Researcher: How can a small protein satisfy exposed backbone hydrogen-bonding groups while fitting a surface that mixes hydrophobic and charged side chains? That is the problem at this site on the SUEL-type lectin domain of Arabidopsis thaliana beta-galactosidase 15.

The target sequence: VYEKNVLELSCNGKPISAIKFASFGNPGGDCGSFEKGTCEASNNAAAILTQECVGKEKCSIDVSEDKFGAAECGALAKRLAVEAIC

The starting minibinder, of 76 residues: SDQQRYAIVDMDVTKEEAIATMEEMARKLEELGNVEVVRKVELVGDIITFVFYVIDKDTGEIDSIITITIKLEPNN

In silico complex, binder last:
């Protein structure tokens, strides 16, 4: 099966307890200090991933505009930054 | 017992850029806890897959697994 860009998070038998940060677009910062950038996808990535991942032992995340909505980053490459708590 | 995990997935990257991000992620994950990060890298065509096994140093048990699959840009 062809996959484009996929992130799978697994807490290896334990539920994912929280999504502390998620942004698709051009987020900056580092773990513990991530911040949204100037281009942010139209859908709330943190809310989406909280709904889909929290309580599950693992989740697969399509890193795409189909998932998170359009991000108007122009020529800049987009990225997903996620901080999760096992 | 609650451990922070993070991932950064860059779109539209070359192989070299993807590897550099993976190496930084592994170092940062090891800084966040008493863990060793064992990584597996597989390249099939223009799809690169990184698997990060985050292992408790004291028990040798896998705490978490982070898998990142990236379609690489054809022109590096």
């Amino acid at each position: 099966v062809y996959e484009k860009n996929v992130l799978e998070l697994s807490c290896n038998g334990k539920p994912i307890s929280a999504i502390k940060f998620a942004s698709f677009g051009n987020p900056g910062g580092d773990c513990g200090s991530f911040e949204k950038g100037t281009c942010e996808a139209s859908n709330n990535a943190a809310a989406i991933l909280t709904q889909e991942c929290v309580g599950k032992e693992k989740c697969s995340i399509d890193v795409s505009e189909d998932k998170f909505g359009a991000a108007e980053c122009g020529a800049l490459a987009k990225r997903l930054a996620v901080e999760a708590i096992c | 017992s609650d451990q922070q995990r993070y991932a950064i997935v860059d779109m539209d990257v070359t192989k070299e850029e993807a590897i550099a991000t993976m190496e930084e992620m592994a170092r940062k994950l090891e800084e966040l806890g008493n863990v060793e990060v064992v990584r597996k890298v597989e390249l099939v065509g223009d799809i690169i897959t990184f698997v990060f096994y985050v292992i408790d140093k004291d028990t040798g048990e896998i705490d978490s697994i982070i898998t990142i699959t990236i379609k690489l840009e054809p022109n590096n």

Modeller: The binder's first and fourth strands pair with target strands, and its first helix meets a target loop. Every structure and effect on binding here is computed, not measured. Each round makes substitutions in the parent, the best binder so far.

Researcher: Round 1 changes D to N at position 2, L to Q at 32, K to E at 71 and P to E at 74. What happens?

Modeller: D2 touches target I85, L32 touches target C31, K71 hydrogen-bonds through its backbone to target N5, and P74 has no steady partner. The modelled interaction gets weaker. N2 only grazes target I85, Q32 bonds to target C31's backbone, and E71 approaches target E3. Lost hydrophobic contact or charge repulsion could be responsible.

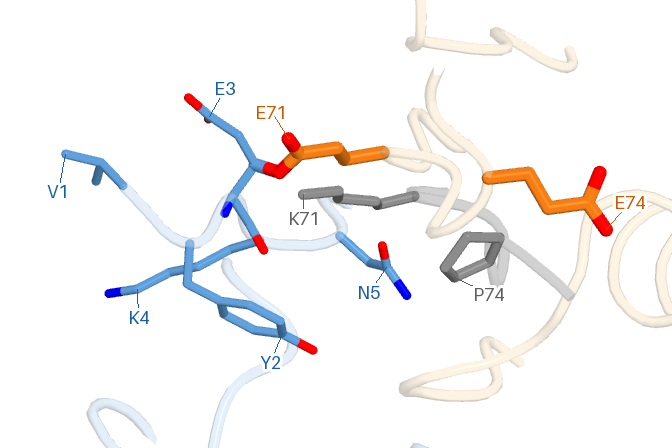
K to E at position 71 and P to E at 74 near target E3, K4 and N5, with old side chains gray, new ones orange and target residues blue. Dashes in these pictures mark polar contacts in a single prediction; the text follows the consensus of the predictions, so the two can differ.

Researcher: What about M to D at position 11, D to L at 63, S to Y at 64 and K to S at 71?

Modeller: M11 lies against target F24, V63 and K78, binder D63 and S64 skim target C11 and N12, and K71 bonds to target N5. Binding becomes far less likely, by the model. D11 keeps methionine's partners, L63 and Y64 stay peripheral, and S71 pairs with target K4. Binder Y6 and I66 lose target F34 and L9, respectively, suggesting looser packing elsewhere.

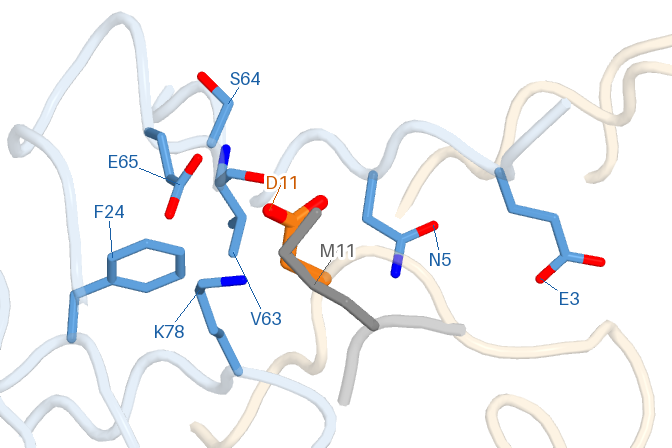
M to D at position 11, with target F24, V63 and K78.

Researcher: Round 3 has R to L at position 5 and M to E at 11.

Modeller: R5 pairs with target A84's backbone, and M11 meets target F24, V63 and K78. The modelled interaction is about unchanged. L5 adds target L9 and C86, while E11 loses target V63, so gain and loss may cancel.

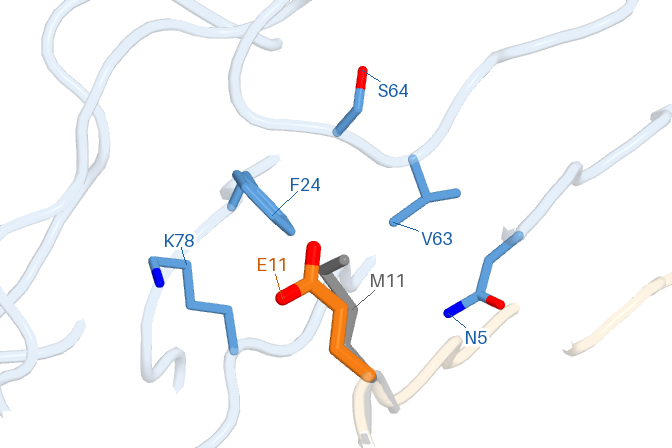
M to E at position 11, beside target F24, V63 and K78.

Researcher: And M to L at position 11, S to A at 64, I to T at 65 and N to Q at 76?

Modeller: M11 has those same partners, S64 skims the target, I65 pairs with target S10, and N76 has no steady contact. Predicted binding stays about level. L11 preserves methionine's contacts, plausibly because it is similarly hydrophobic. T65 bonds to target N12, but binder I62 loses its bond there.

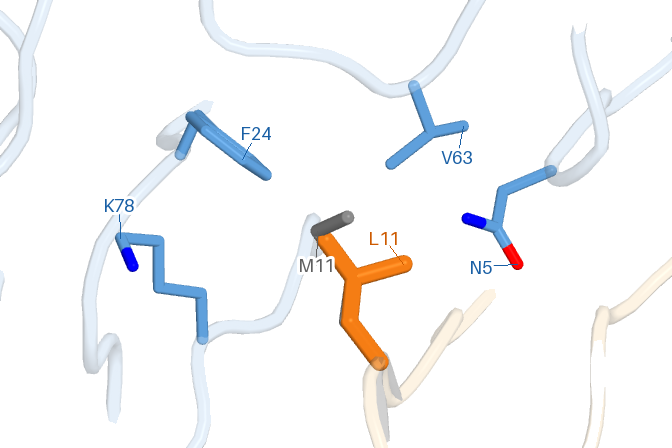
M to L at position 11, with target N5, F24, V63 and K78.

Researcher: Round 5 changes Q to R at position 4, I to T at 65 and K to E at 71.

Modeller: The old residues hydrogen-bond to target E83, S10 and N5, respectively. The variant is about as likely to bind, by the model. R4 forms a salt bridge with target E83, T65 keeps its pairing, and E71 adds target K4. Binder E24 now lies near target D30, and that repulsion may offset any gain.

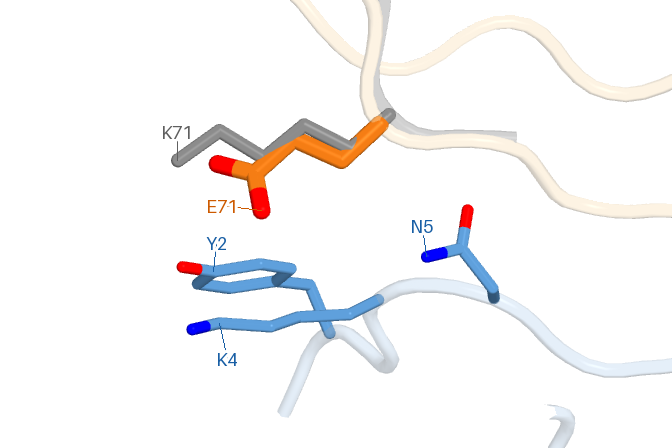
K to E at position 71, with target Y2, K4 and N5.

Researcher: What follows from A to S at position 7, V to F at 9, T to H at 67 and T to W at 69?

Modeller: A7 and V9 touch target L7 and pair with target V82 and L80, while T67 and T69 pair with target E8 and V6. The modelled interaction weakens. The pose changes, with H67 and W69 taking over target V82 and L80. The added bulk may not fit the original arrangement.

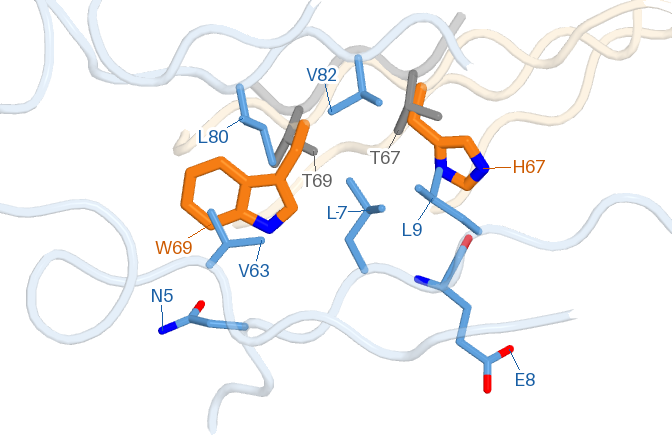
T to W at position 69 and T to H at 67 near target L7, L80 and V82, with the old binder laid onto the new pose.

Researcher: Round 7 has Y to I at position 6, L to K at 32, E to D at 73 and P to K at 74.

Modeller: Y6 touches target C31 and F34, L32 touches target C31, and the others lack steady partners. Binding is slightly less likely, by the model. I6 and K32 retain those contacts, but binder Q3 loses its pairing with target C86, perhaps loosening that end of the strand.

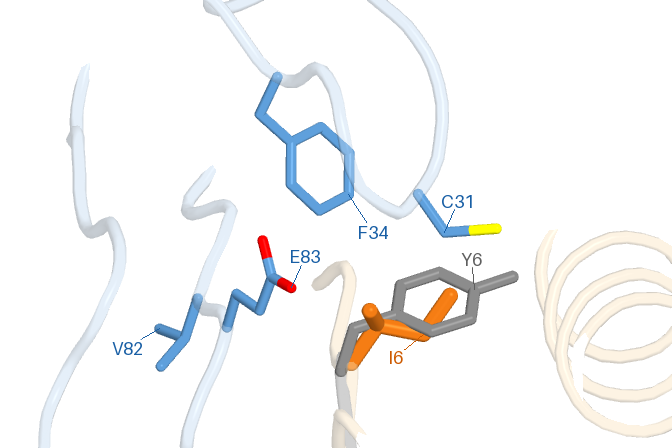
Y to I at position 6, with target C31, F34 and E83.

Researcher: How about D to N at position 2, Q to R at 4, E to R at 24 and K to R at 28?

Modeller: D2 and Q4 touch target I85, Q4 bonds to target E83, E24 has no steady partner, and K28 forms a salt bridge with target D30. The modelled interaction gets stronger, and this becomes the parent. R4 bridges to target E83, R24 and R28 both bridge to target D30, and R28 also bonds to target C31's backbone. Matching the target's acids probably helps, though no single substitution is isolated.

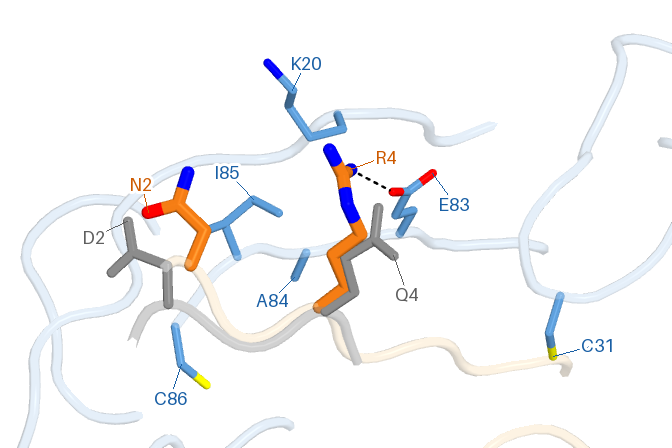
Q to R at position 4 and D to N at 2, with target E83 and I85.

Researcher: Round 9 repeats R to L at position 5 and M to E at 11 on this parent.

Modeller: R5 again pairs with target A84, and M11 meets target F24, V63 and K78. This variant is more likely to bind, by the model, and both substitutions carry forward. L5 rests against target L9, A84 and C86, while E11 makes a salt bridge with target K78. That bridge is absent in round 3, which may explain the difference.

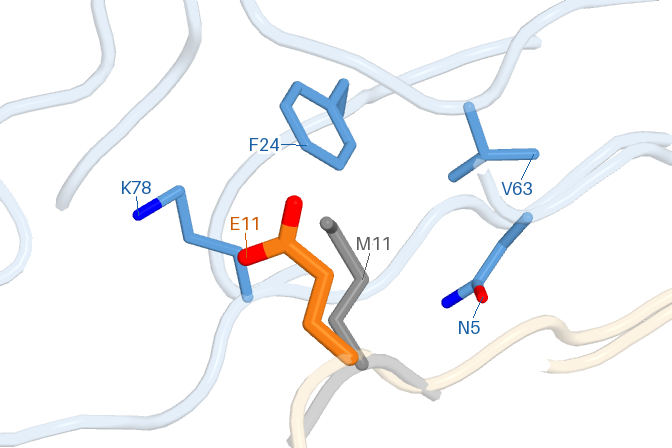
M to E at position 11, among target N5, F24, V63 and K78.

Researcher: Next come D to P at position 10, S to A at 64 and K to E at 71.

Modeller: D10 bridges to target R79, S64 skims target S10, C11 and C86, and K71 bonds to target N5. The modelled interaction strengthens, giving a new parent. P10 gives up the salt bridge, A64 remains marginal, and E71 adds contact with target K4. Proline might stiffen the strand's end, but the contacts do not clearly explain the gain.

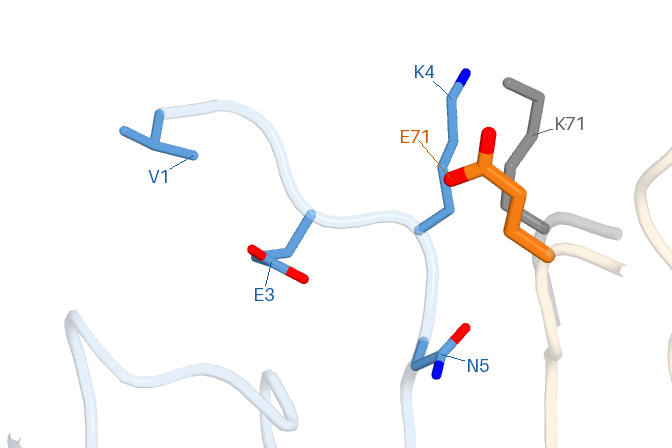
K to E at position 71, beside target E3, K4 and N5.

Researcher: Round 11 changes D to G at position 12, I to T at 65 and E to P at 73.

Modeller: Only I65 has a steady partner, target S10. Predicted binding hardly moves, so the parent stays. T65 adds a hydrogen bond to target N12 while binder E11 loses its salt bridge, possibly an even trade.

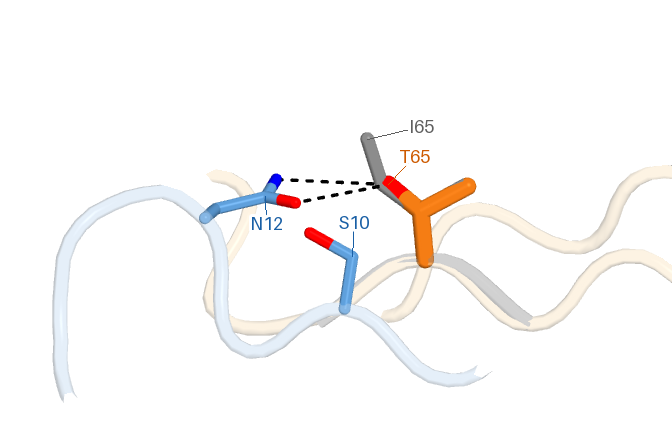
I to T at position 65, with target S10 and N12.

Researcher: What of Y to H at position 6, A to F at 7 and M to Y at 25?

Modeller: Y6 lies across target C31, G32, F34 and E83, A7 touches target L7, and M25 grazes target C31. The modelled interaction gets much weaker. H6 loses target F34, F7 reaches target L9 and V82, and Y25 stays marginal. A large ring at position 7 may crowd the paired strands, though its effect is not isolated.

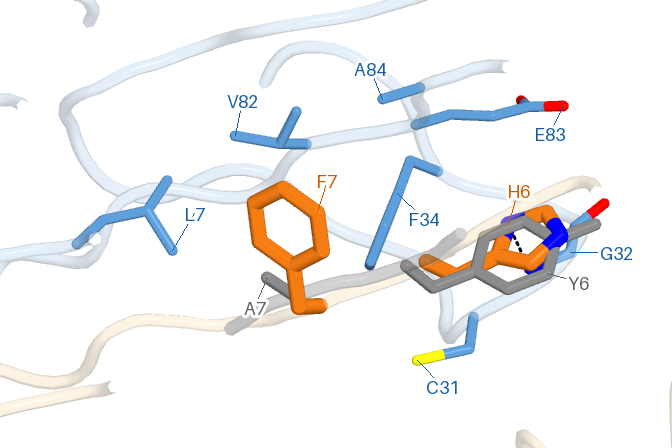
A to F at position 7 and Y to H at 6, with target L7, C31, F34 and V82.

Researcher: Round 13 has E to L at position 11, R to K at 28 and I to T at 65.

Modeller: E11 and R28 bridge to target K78 and D30, and I65 pairs with target S10. By the model, binding is about equally likely. Both bridges go, but L11 and K28 still touch those partners, and binder E71 gains a bridge to target K4, which may compensate.

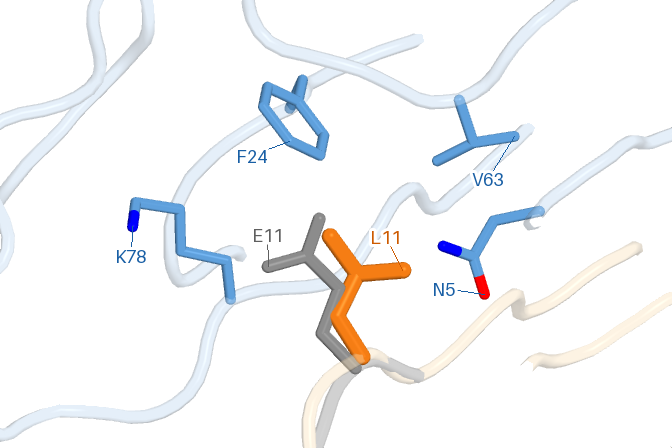
E to L at position 11, with target N5, F24 and K78.

Researcher: And D to G at position 12, I to T at 65, I to L at 70 and E to P at 73?

Modeller: I65 pairs with target S10, I70 brushes target K4 and N5, and the others lack steady contacts. The modelled interaction holds about steady. L70 meets target N5 and P73 meets target Y2, but these peripheral contacts seem to add little.

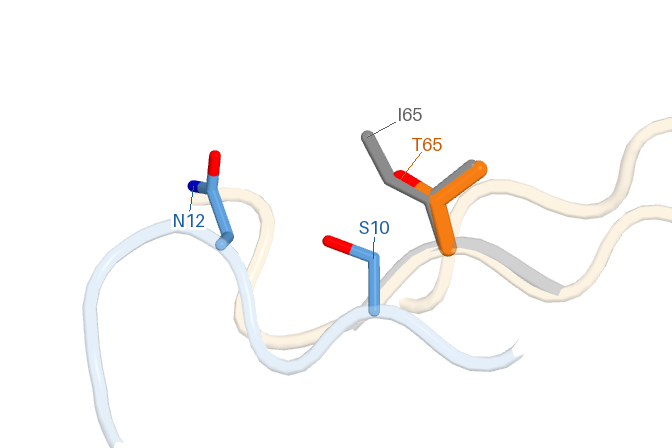
I to T at position 65, beside target S10 and N12.

Researcher: Round 15 changes R to Q at position 4, Y to I at 6 and E to K at 71.

Modeller: R4 bridges to target E83, Y6 spans target C31, G32, F34 and E83, and E71 touches target K4. The design is less likely to bind, by the model. Q4 replaces the bridge with a hydrogen bond, I6 keeps only target C31 and F34, and K71 loses target K4. Any of these losses could contribute.

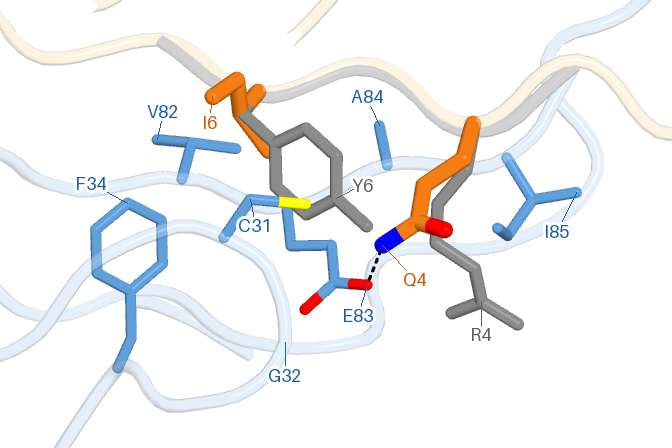
Y to I at position 6 and R to Q at 4, with target C31, F34, E83 and I85.

Researcher: What about N to D at position 2, Y to P at 6, E to L at 11 and R to K at 28?

Modeller: N2 touches target I85, Y6 covers the patch around target F34, and E11 and R28 make their salt bridges. There is little change in the modelled interaction. D2 pairs with target C86, P6 retains target C31 and F34, and L11 and K28 keep contact without bridges. New backbone bonds may compensate, and tyrosine appears replaceable here.

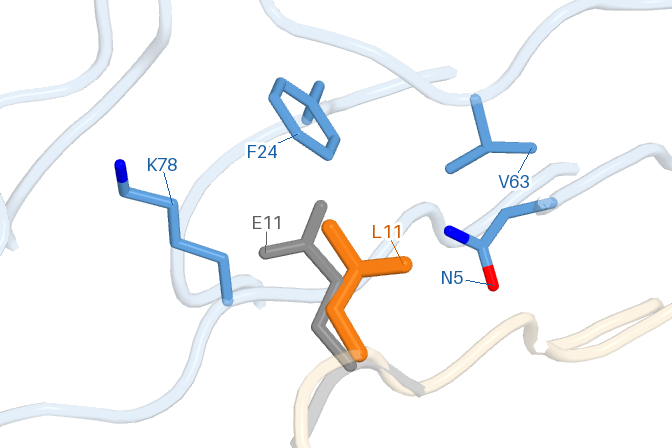
E to L at position 11, near target F24, V63 and K78.

Researcher: Round 17 has I to T at position 65 and E to P at 73.

Modeller: I65 pairs with target S10, and E73 has no steady partner. Predicted binding is essentially the same. T65 keeps the pairing and P73 remains unengaged, consistent with a backbone bond that either side chain allows.

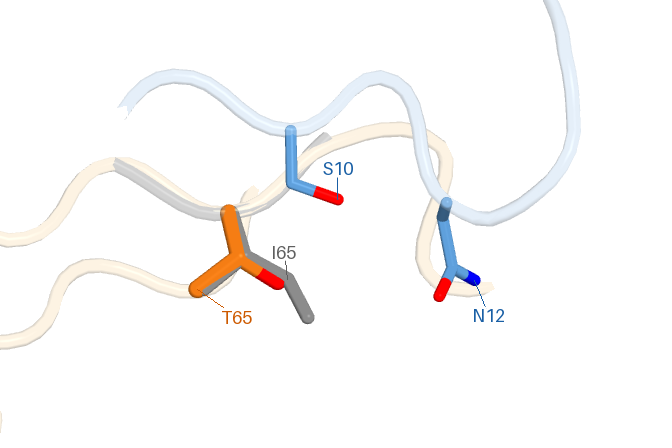
I to T at position 65, near target S10 and N12.

Researcher: How do V to Y at position 9 and I to Y at 66 fare?

Modeller: V9 sits against target N5, L7 and V63, and I66 against target L9. The model makes binding far less likely. Y9 hydrogen-bonds to target N5 but loses target L7, while Y66 still touches target L9. Binder E11 also loses target F24, suggesting that one or both rings disturb the fit.

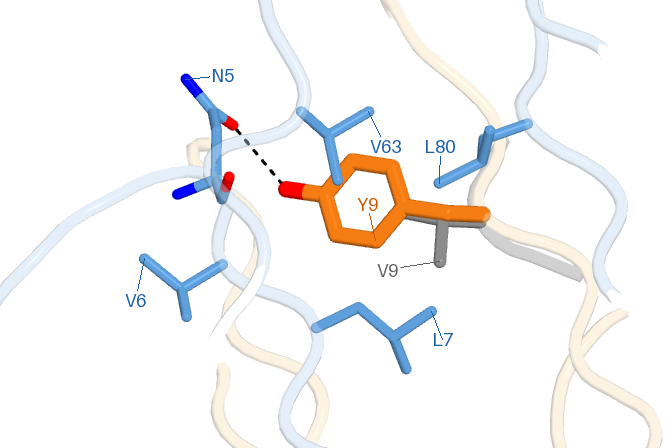
V to Y at position 9, with target N5, L7, V63 and L80.

Researcher: Round 19 changes E to Y at position 11 and R to N at 24.

Modeller: E11 bridges to target K78, and R24 to target D30. The modelled interaction gets weaker. Y11 adds target N5 and V63, and N24 hydrogen-bonds to target D30, but both salt bridges disappear. Since leucine is tolerated at 11, tyrosine's bulk or the lost charge at 24 seems the likelier cause.

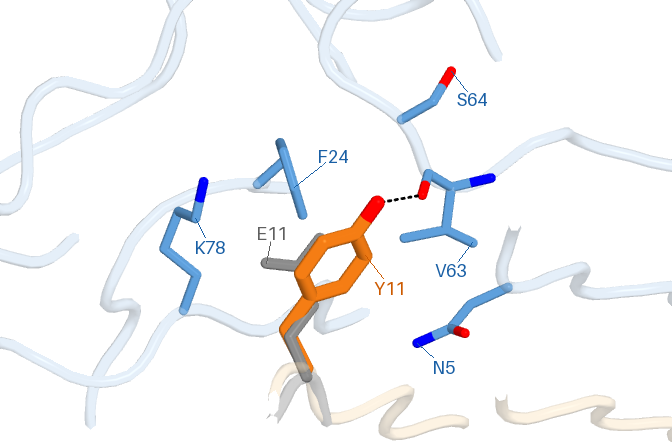
E to Y at position 11, with target N5, F24, V63 and K78.

Researcher: Which design is best overall?

Modeller: The one from round 10, which also carries the substitutions of rounds 8 and 9. It is far more likely to bind than the start, by the model, and its interface is predicted with confidence.

Its sequence: SNQRLYAIVPEDVTKEEAIATMERMARRLEELGNVEVVRKVELVGDIITFVFYVIDKDTGEIDAIITITIELEPNN

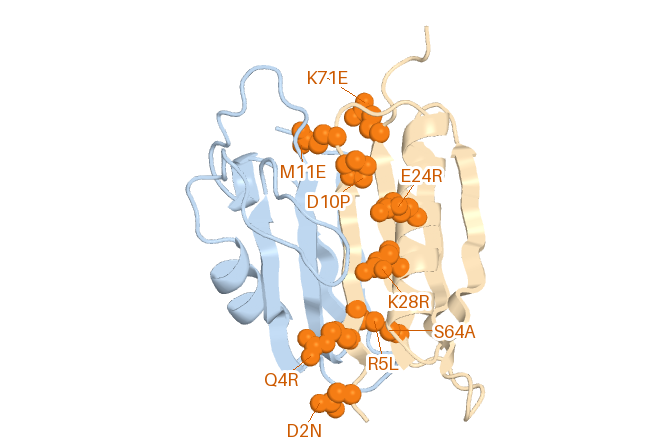
The whole final complex, with the target pale blue, the binder pale orange and side chains that differ from the start as orange spheres.

Researcher: What does this target want from a binder?

Modeller: The predictions favor backbone pairing along two strands, through binder positions 3, 5, 7, 9 and 11, and through 65, 67 and 69. Compact nonpolar side chains suit the middle: A7, V9 and I68 against target L7, I66 against target L9, and L5 against target C86. Binder Y6, I8 and L32 supply hydrophobic contact around target C31 and F34.

Around that core, they favor arginine at 4 for target E83 and positive residues at 24 and 28 for target D30. Glutamate or leucine fits at 11, and the best design combines proline at 10 with glutamate at 71, beside target K4. They disfavor combinations that put large aromatic rings at 7, 9, 66 or 69, or aspartate or tyrosine at 11. Because every round changes several residues, each preference for a single position remains an inference.